# Fitting a minibinder to a DUF1844 protein

Our target is a DUF1844 domain-containing protein from Alphaproteobacteria, possibly just one domain of it: MSPDSSNEPVDVRLTADEALVLFDLLSRWTEGADVARPTPEMFETSAEPIALVGLLSQLQKQLVAPFERDFAEQVDRARARLMASYGEDFQLGA

We begin with this 83-residue minibinder: SFKKEIRKLIKILKKLDDSPVVKEMIKVLTDILDNPEDAYNKKQYQKVAKQVIKNYDLSEEEVEELLKGMPSSIQSFIKRFLQ

Structure prediction before any mutation:
Amino acid sequence: MSPDSSNEPVDVRLTADEALVLFDLLSRWTEGADVARPTPEMFETSAEPIALVGLLSQLQKQLVAPFERDFAEQVDRARARLMASYGEDFQLGA
Amino acid sequence: SFKKEIRKLIKILKKLDDSPVVKEMIKVLTDILDNPEDAYNKKQYQKVAKQVIKNYDLSEEEVEELLKGMPSSIQSFIKRFLQ
């Protein structure tokens, strides 16, 4: 038993739509061919992509939808619902 | 044979946990046994095997057995993550 409390797990709550869109994005960045992905300069260190891979692993352990034949359609609908709620022109940092 | 590889992965999955994702992976693999030579079904096996190797703590022997059912290029790629 480690005394280092900084390693305790943290629970994060996502909606189903958020989880699907995030899973799809991280899967494409990690395993996709011919996919635009962040350049190393967009990260401060390698710690950030390491954390993203860890998040993908947790999503892979919880989401059943990626094994369904209509997964791409489910992602498209999740995208549409999020954009309807927050705007098609939503941008990080704006 | 490829059917043997599919059955080995099902055995491994049954030892993991009772989560909905593990149950779905078992169902996908069980359905593949009806037509294992179909190209889509071969890709489904590879997808399940890769996720199991990546996300669960398997013995080296279990990993090597699962990799035998994959193209050599995929084996090399996955082995880099295990090293």

The site has a helical part and a loop. In the starting design, binder helix 3 offers Lys54 and Asn55 to the target's polar helical surface, around Ser57, Gln60 and Lys61. Binder helix 2 uses Val21, Glu24 and Met25 to cover the target's stretch from Lys61 into the loop bearing Val64 and Phe67.

Every structure and every change in binding here comes from a computer model's assessment of predicted interfaces, and nothing is measured. Each candidate makes substitutions in the binder and is compared with the baseline, the best design so far.

## Helix 3 and the Phe67 loop

We start with Lys47 to Arg and Ser73 to His, a variant predicted to bind the target about equally. In helix 3, arginine keeps lysine's hydrogen bond to the backbone of target Pro66 and its contact with Phe67, and also leans against the proline. Position 73, in helix 5, has no lasting contact either way. The starting design remains the baseline.

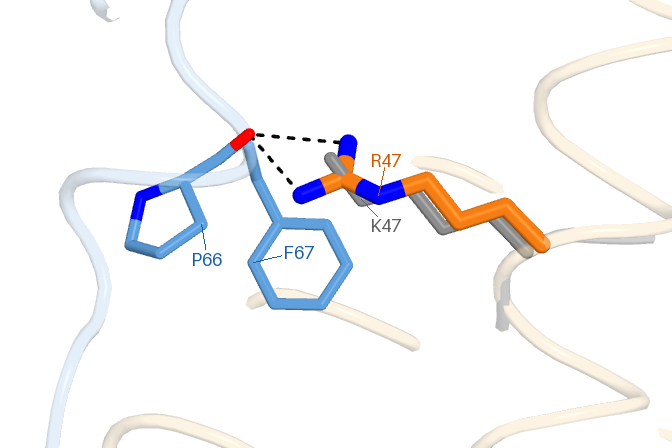
Lys47 to Arg beside target Pro66 and Phe67, with the old side chain in gray, the new one in orange and target residues in blue. In every panel, a dashed line is a polar contact in that particular model; the description keeps to bonds found in a majority of the models.

Next come Lys50 to Phe and Gln51 to Thr, and the predicted verdict is an improved binder. Lys50 only grazes target Glu31, whereas the phenylalanine rests against it. The smaller threonine trades contact with target Gln60 for Phe67, and binder Gln44 gains a hydrogen bond to that residue's backbone. Closer packing plausibly helps, though we cannot divide the credit. Both substitutions enter the baseline.

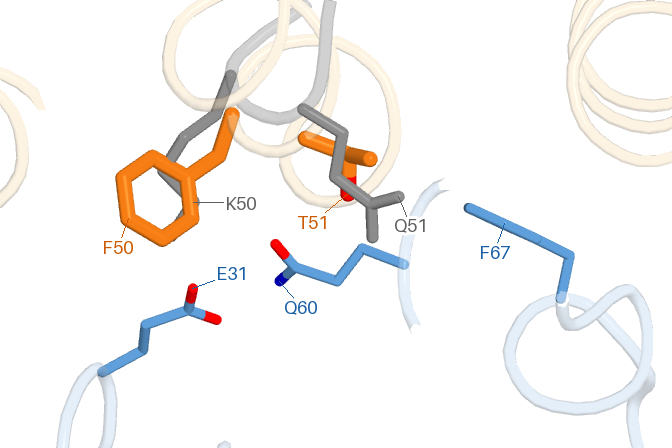
Gln51 to Thr and Lys50 to Phe, with target Glu31, Gln60 and Phe67.

Given Met70 to Leu and Ser73 to His, the candidate is expected to equal the baseline. Loop position 70 stays clear of the target. The histidine reaches target Ala33, but binder Lys54 loses a salt bridge to target Glu31, so gains and losses may cancel. Neither substitution is kept.

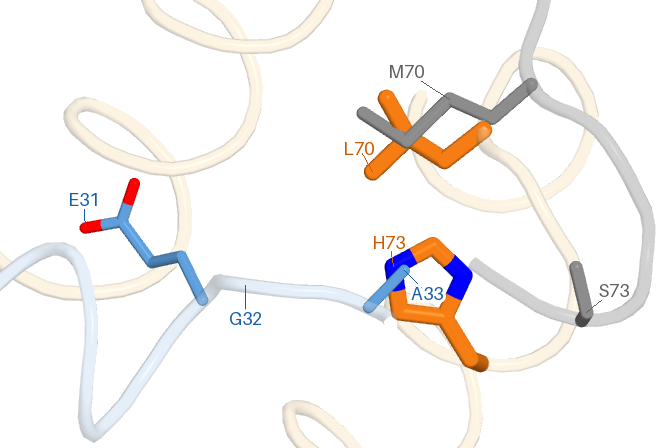
Ser73 to His and Met70 to Leu, with target Glu31, Gly32 and Ala33 and the old binder laid onto the new pose.

Gln44 to Phe, together with Lys47 to Arg, improves predicted affinity. Phenylalanine gives up glutamine's backbone hydrogen bond and lies across target Phe67, Glu68 and Arg69. Arginine holds on to Pro66 and extends to target Phe71. Arg47 made little difference earlier, so I suspect the broad aromatic face matters, though the two may cooperate. We carry both forward.

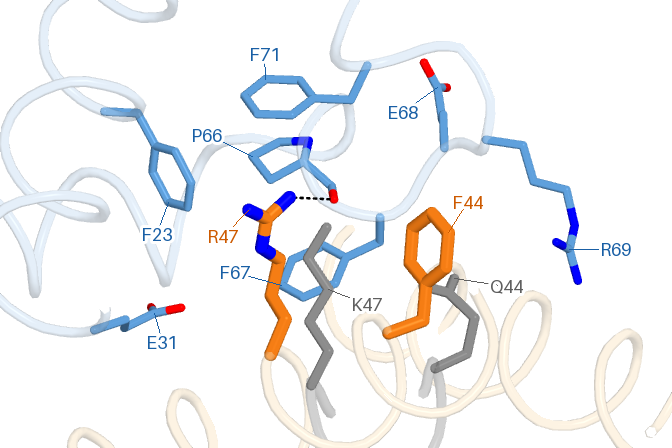
Lys47 to Arg and Gln44 to Phe, with target residues including Pro66, Phe67, Glu68, Arg69 and Phe71.

## Around Ser57 and Gln60, and along helix 2

With Thr51 to Leu and Lys54 to Asn in place, the target is engaged far worse in the model. Leucine keeps target Phe67 and adds Gln60. Lys54 donates hydrogen bonds to target Ser57, Gln60 and the Val53 backbone, and the shorter asparagine retains only the one to Gln60. Lost reach at 54 or extra bulk at 51 could be responsible. We drop both.

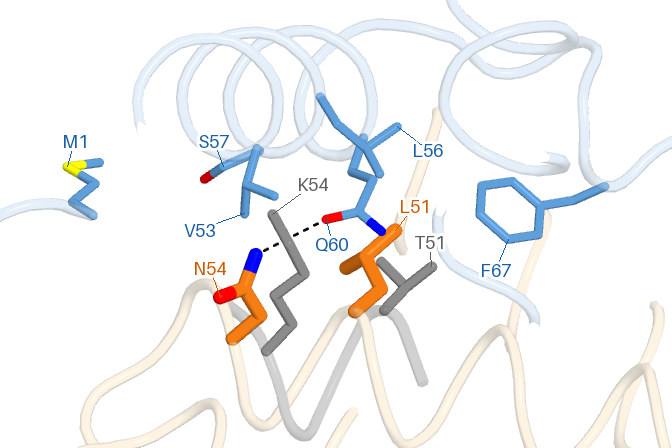
Lys54 to Asn and Thr51 to Leu, with target Val53, Ser57, Gln60 and Phe67.

The variant with Glu24 to Lys and Lys27 to Glu, both in helix 2, is predicted to bind about equally. Glu24 sits near the like charge of target Glu68. Lysine removes that pairing and still covers Val64 and Phe67, while binder position 27 makes no steady contact. The friendlier charge brings no clear gain, and the baseline stands.

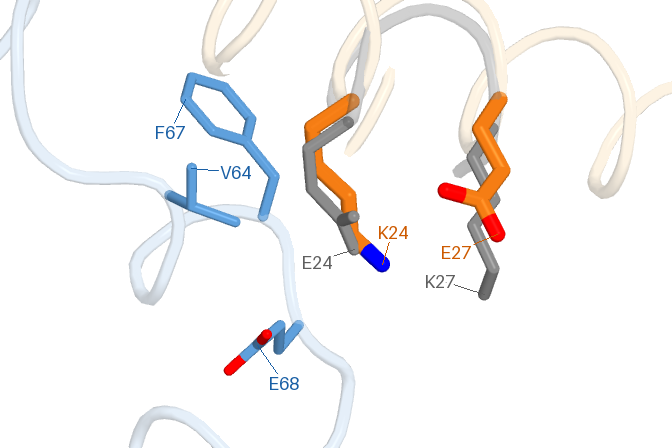
Glu24 to Lys and Lys27 to Glu, with target Val64, Phe67 and Glu68.

For Lys54 to Trp with Phe81 to Leu, the computed verdict is an equivalent binder. Tryptophan replaces lysine's hydrogen bonds with packing against target Val53 and Ser57, while the shorter residue at 81 lets go of Val53. This suggests that position 54 can do without those hydrogen bonds. Neither substitution is adopted.

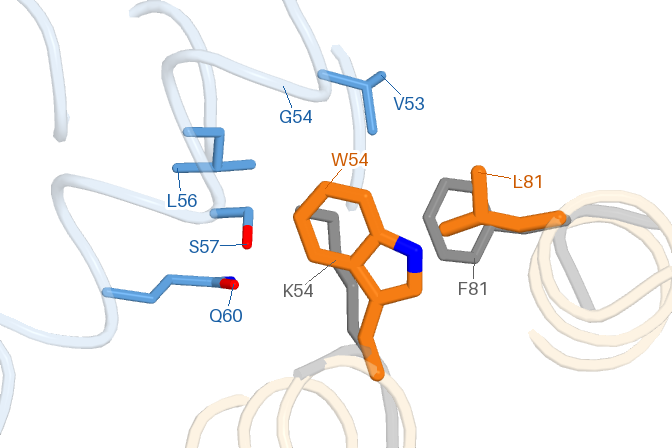
Lys54 to Trp and Phe81 to Leu, with target Val53, Leu56, Ser57 and Gln60.

Given Phe50 to Arg and Asn55 to Gln, we expect the candidate to fall far short of the baseline. The model cannot place it reliably, so we have only the old contacts to go on. Phe50 rests on target Glu31, and Asn55 hydrogen-bonds to Ser57 and Gln60 while touching Lys61. Glutamine offers the same amide one carbon farther out, which may spoil the fit, but the arginine could also be responsible. Both are discarded.

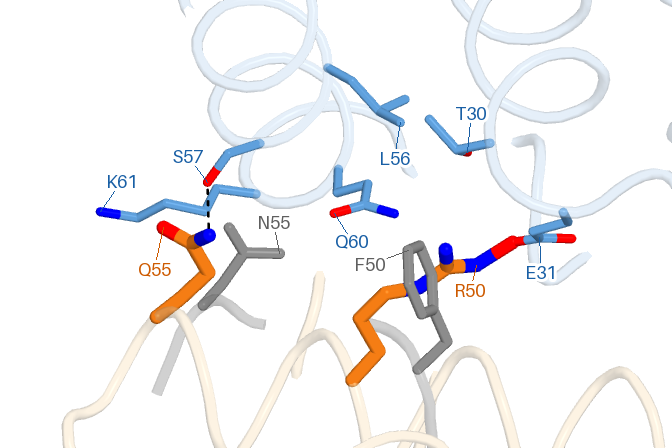
Asn55 to Gln and Phe50 to Arg, with target Glu31, Ser57, Gln60 and Lys61.

Met25 to Asn, paired with Phe50 to Ile, greatly weakens predicted affinity. Again there is no trustworthy pose. Met25 gives target Phe67 a flexible, greasy neighbour, a role that suits short, polar asparagine poorly. Isoleucine, branched close to the backbone, may also sit differently against target Glu31. We keep the baseline.

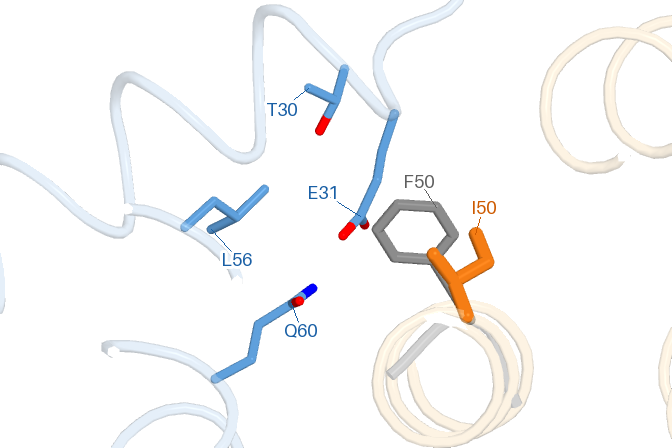
Phe50 to Ile near target Thr30, Glu31, Leu56 and Gln60, with the variant laid onto the earlier design's pose.

With Ile32 to Gln and Asn55 to Tyr, the target is expected to be engaged far worse. No dependable arrangement emerges. Binder Ile32 only brushes target Arg69, whereas Asn55 is closely fitted to Ser57 and Gln60, where a tyrosine ring may be too large. A polar residue at 32 could also unsettle the binder itself. Neither goes forward.

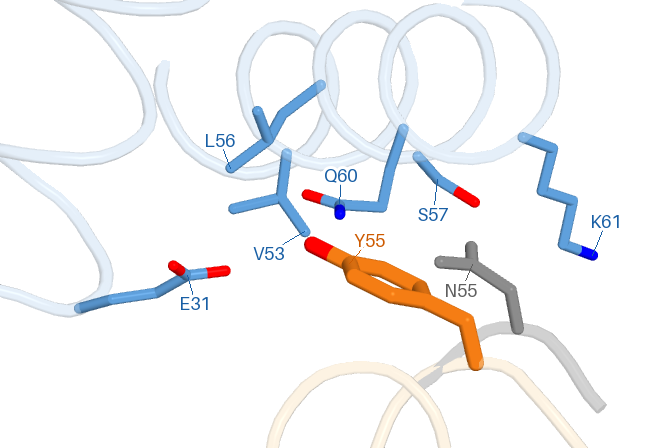
Asn55 to Tyr, with target Ser57, Gln60, Lys61 and their neighbours.

## The flanks near Glu68 and Glu31

The Glu24 to Lys and Gln46 to Asp variant binds about equally, according to the prediction. Lysine again lies along target Val64 and Phe67, and position 46 stays out of the interface. Binder Val28 picks up Phe67 as Val21 loses it, which looks like an even exchange. The baseline is unchanged.

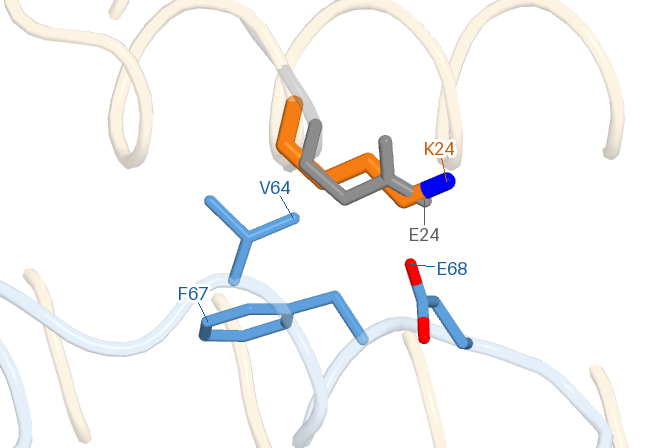
Glu24 to Lys, with target Val64, Phe67 and Glu68.

Now take Glu24 to Lys with Ile74 to Tyr, where the predicted verdict is an equivalent binder. Lys24 keeps the same target partners, Val64 and Phe67. In helix 5, tyrosine merely skims target Glu31, as isoleucine does, so its extra size buys little. We leave both behind.

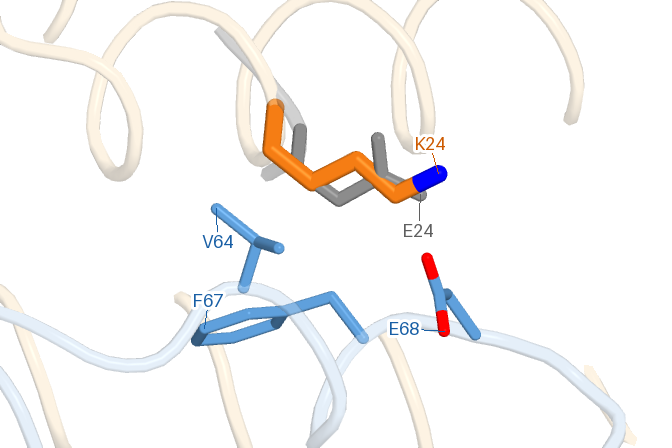
Glu24 to Lys beside the target loop residues Val64, Phe67 and Glu68.

Given Lys54 to Met and Ser73 to His, the candidate is expected to surpass the baseline. Methionine gives up lysine's hydrogen bonds and only brushes target Val53 and Gln60. The histidine now hydrogen-bonds to the backbone of target Glu31 and Gly32 and nestles against Gly32 and Ala33, while binder Ile74 settles onto Glu31. His73 brought no gain in earlier pairings, so its usefulness may depend on its neighbours, including Met54. Both join the baseline.

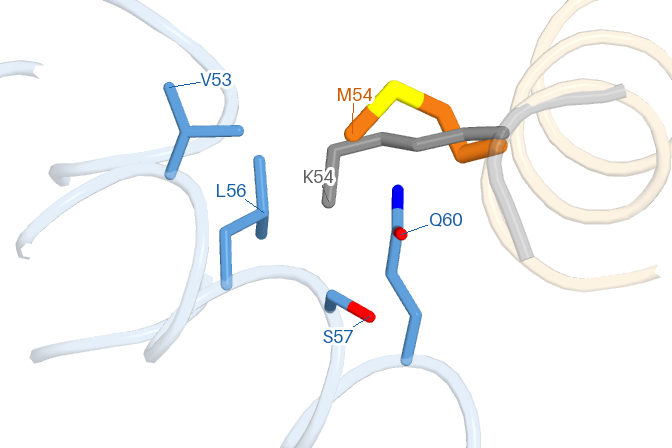
Lys54 to Met, with target Val53, Leu56, Ser57 and Gln60.

Glu24 to Lys, combined with Phe50 to Leu, improves predicted affinity. Lysine removes the like charge near target Glu68, and leucine preserves the contact with Glu31. Salt bridges appear from binder Arg47 to target Glu31 and from binder Asp38 to target Arg69, although Arg47 leaves Phe71. Perhaps the smaller leucine makes room for the arginine, but neither substitution is isolated. We keep both.

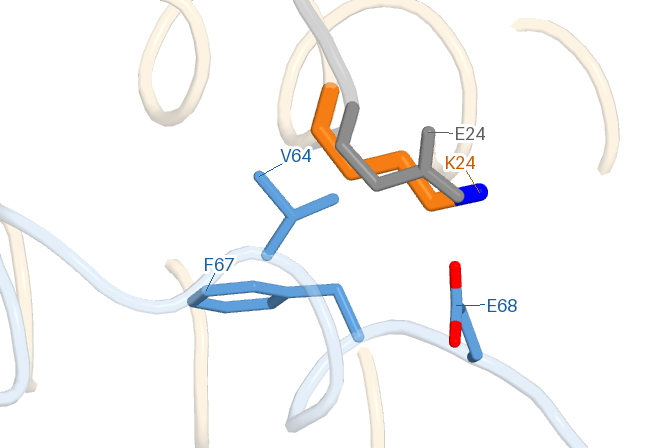
Glu24 to Lys, shown against target Val64, Phe67 and Glu68.

## Helix 3 and its neighbours

With Asn55 to Asp and Phe77 to Asn, the model has the target engaged far worse. Aspartate matches asparagine's size but lacks its side-chain hydrogen-bond donor, and it keeps the bond to target Ser57 while losing the one to Gln60. In helix 5, Phe77 covers target Thr30 and Val53, whereas asparagine hardly reaches Thr30. Binder Arg47 also releases target Pro66. Either substitution could be costly, and both are dropped.

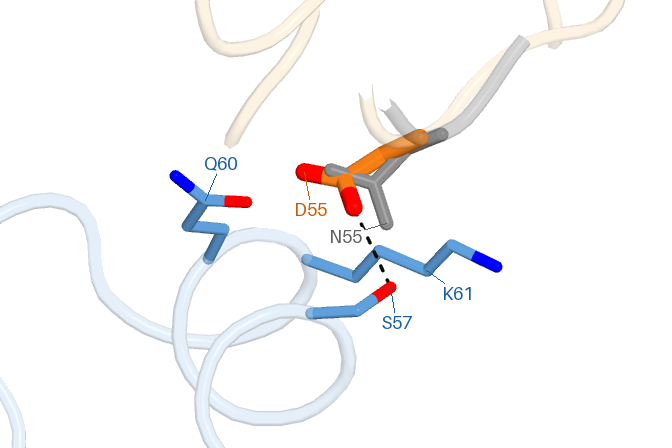
Asn55 to Asp, with target Ser57, Gln60 and Lys61.

The variant carrying Asp31 to Glu and Ile32 to Ala, in binder helix 2, is predicted to bind about equally. Neither position holds the target steadily, before or after. That position 32 accepts alanine here makes Tyr55 the likelier explanation for the earlier drop, though glutamine at 32 is a different test. The baseline stays.

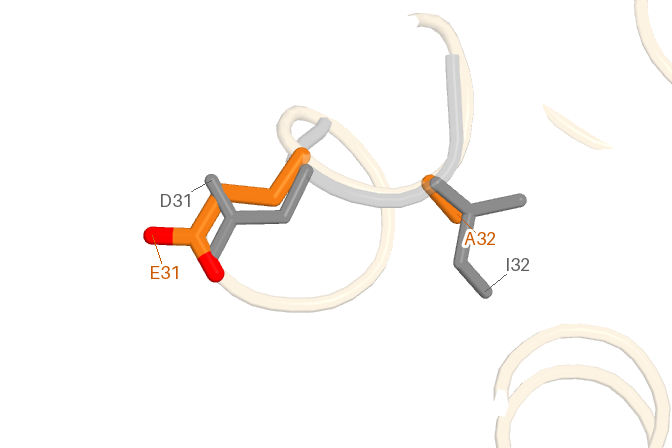
Asp31 to Glu and Ile32 to Ala in the binder, with no target residue close enough to be drawn.

For Leu50 to Phe with Gly69 to Asn, the computed verdict is an equivalent binder. The restored ring touches target Thr30 as well as Glu31, and binder loop position 69 makes no steady contact. Both leucine and phenylalanine seem to suit position 50, which cautions us against crediting leucine alone for the earlier gain. We stay with Leu50 and Gly69.

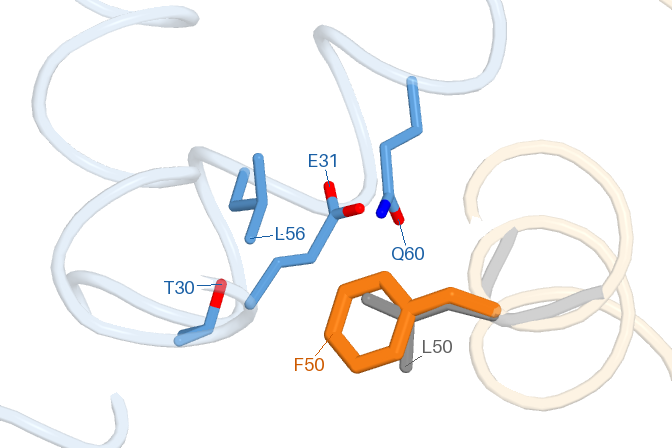
Leu50 to Phe, with target Thr30, Glu31, Leu56 and Gln60.

Given Lys24 to Arg and Met54 to Arg, the candidate is expected to fall far short of the baseline. Yet Arg24 adds a hydrogen bond to the backbone of target Phe67, and Arg54 bonds to Val53, Ser57 and Gln60 much as lysine did. Meanwhile, binder Val21 and Val28 come away from Phe67, and the Asp38 salt bridge disappears. Those losses may contribute, but the contacts do not fully explain so large a drop. Neither arginine is kept.

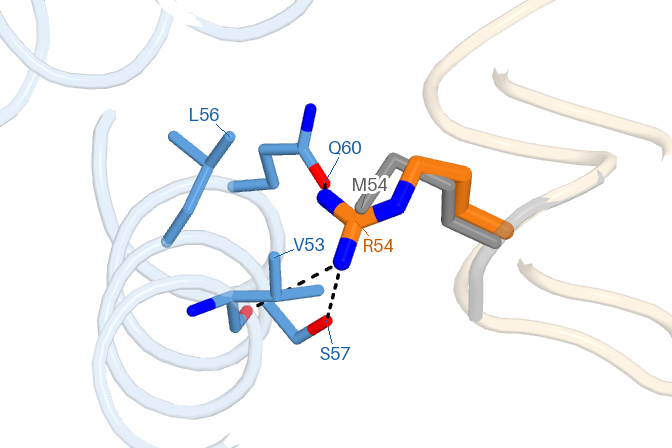
Met54 to Arg, with target Val53, Leu56, Ser57 and Gln60.

Arg47 to Trp, together with Asn55 to Glu, greatly weakens predicted affinity. The model finds no convincing pose. Arg47 touches target Phe23 and Phe67, bonds to the Pro66 backbone and pairs with Glu31, and neutral tryptophan cannot supply that salt bridge. Glutamate changes both length and charge where Asn55 meets target Ser57 and Gln60. We retain the baseline.

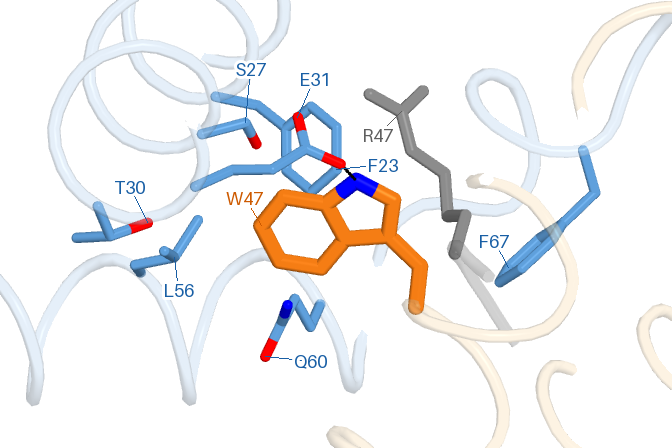
Arg47 to Trp, with target Phe23, Glu31, Phe67 and their neighbours.

## The whole interface

The best design carries Glu24 to Lys, Gln44 to Phe, Lys47 to Arg, Lys50 to Leu, Gln51 to Thr, Lys54 to Met and Ser73 to His. It is predicted to bind far better than the start, and its interface is modelled with confidence.

Here is its sequence: SFKKEIRKLIKILKKLDDSPVVKKMIKVLTDILDNPEDAYNKKFYQRVALTVIMNYDLSEEEVEELLKGMPSHIQSFIKRFLQ

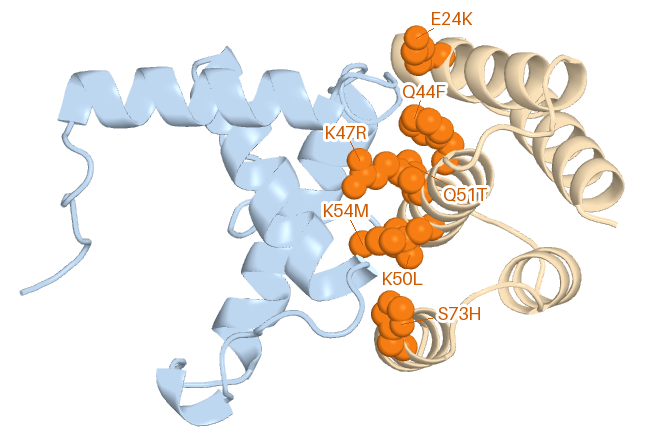
The whole final complex, with the target in pale blue, the binder in pale orange and side chains that differ from the start as orange spheres.

So what does this target want? The predictions favor a largely nonpolar cradle for target Phe67, built from binder Val21, Met25, Val28, Phe44, Val48 and Thr51, with Lys24 alongside. They favor a long, positive side chain at 47, where arginine links the target's Pro66 backbone to Glu31. On the helical side, they favor leucine or phenylalanine at 50, methionine at 54 and the small, neutral amide of Asn55 against target Ser57 and Gln60. In helix 5, His73 holds the target backbone at Glu31 and Gly32, while Phe77 and Phe81 cover target Val53.

Since substitutions come in pairs, the cautions are inferences. The predictions argue most consistently against replacing Asn55: every candidate with glutamine, tyrosine, aspartate or glutamate there is expected to bind far worse. They also disfavor the combinations that put asparagine at 25 or 77, tryptophan at 47, arginine or isoleucine at 50, leucine at 51, asparagine or arginine at 54, or arginine at 24. Above all, they favor keeping the packing around target Phe67 and the fit of binder Asn55 over simply adding hydrogen bonds.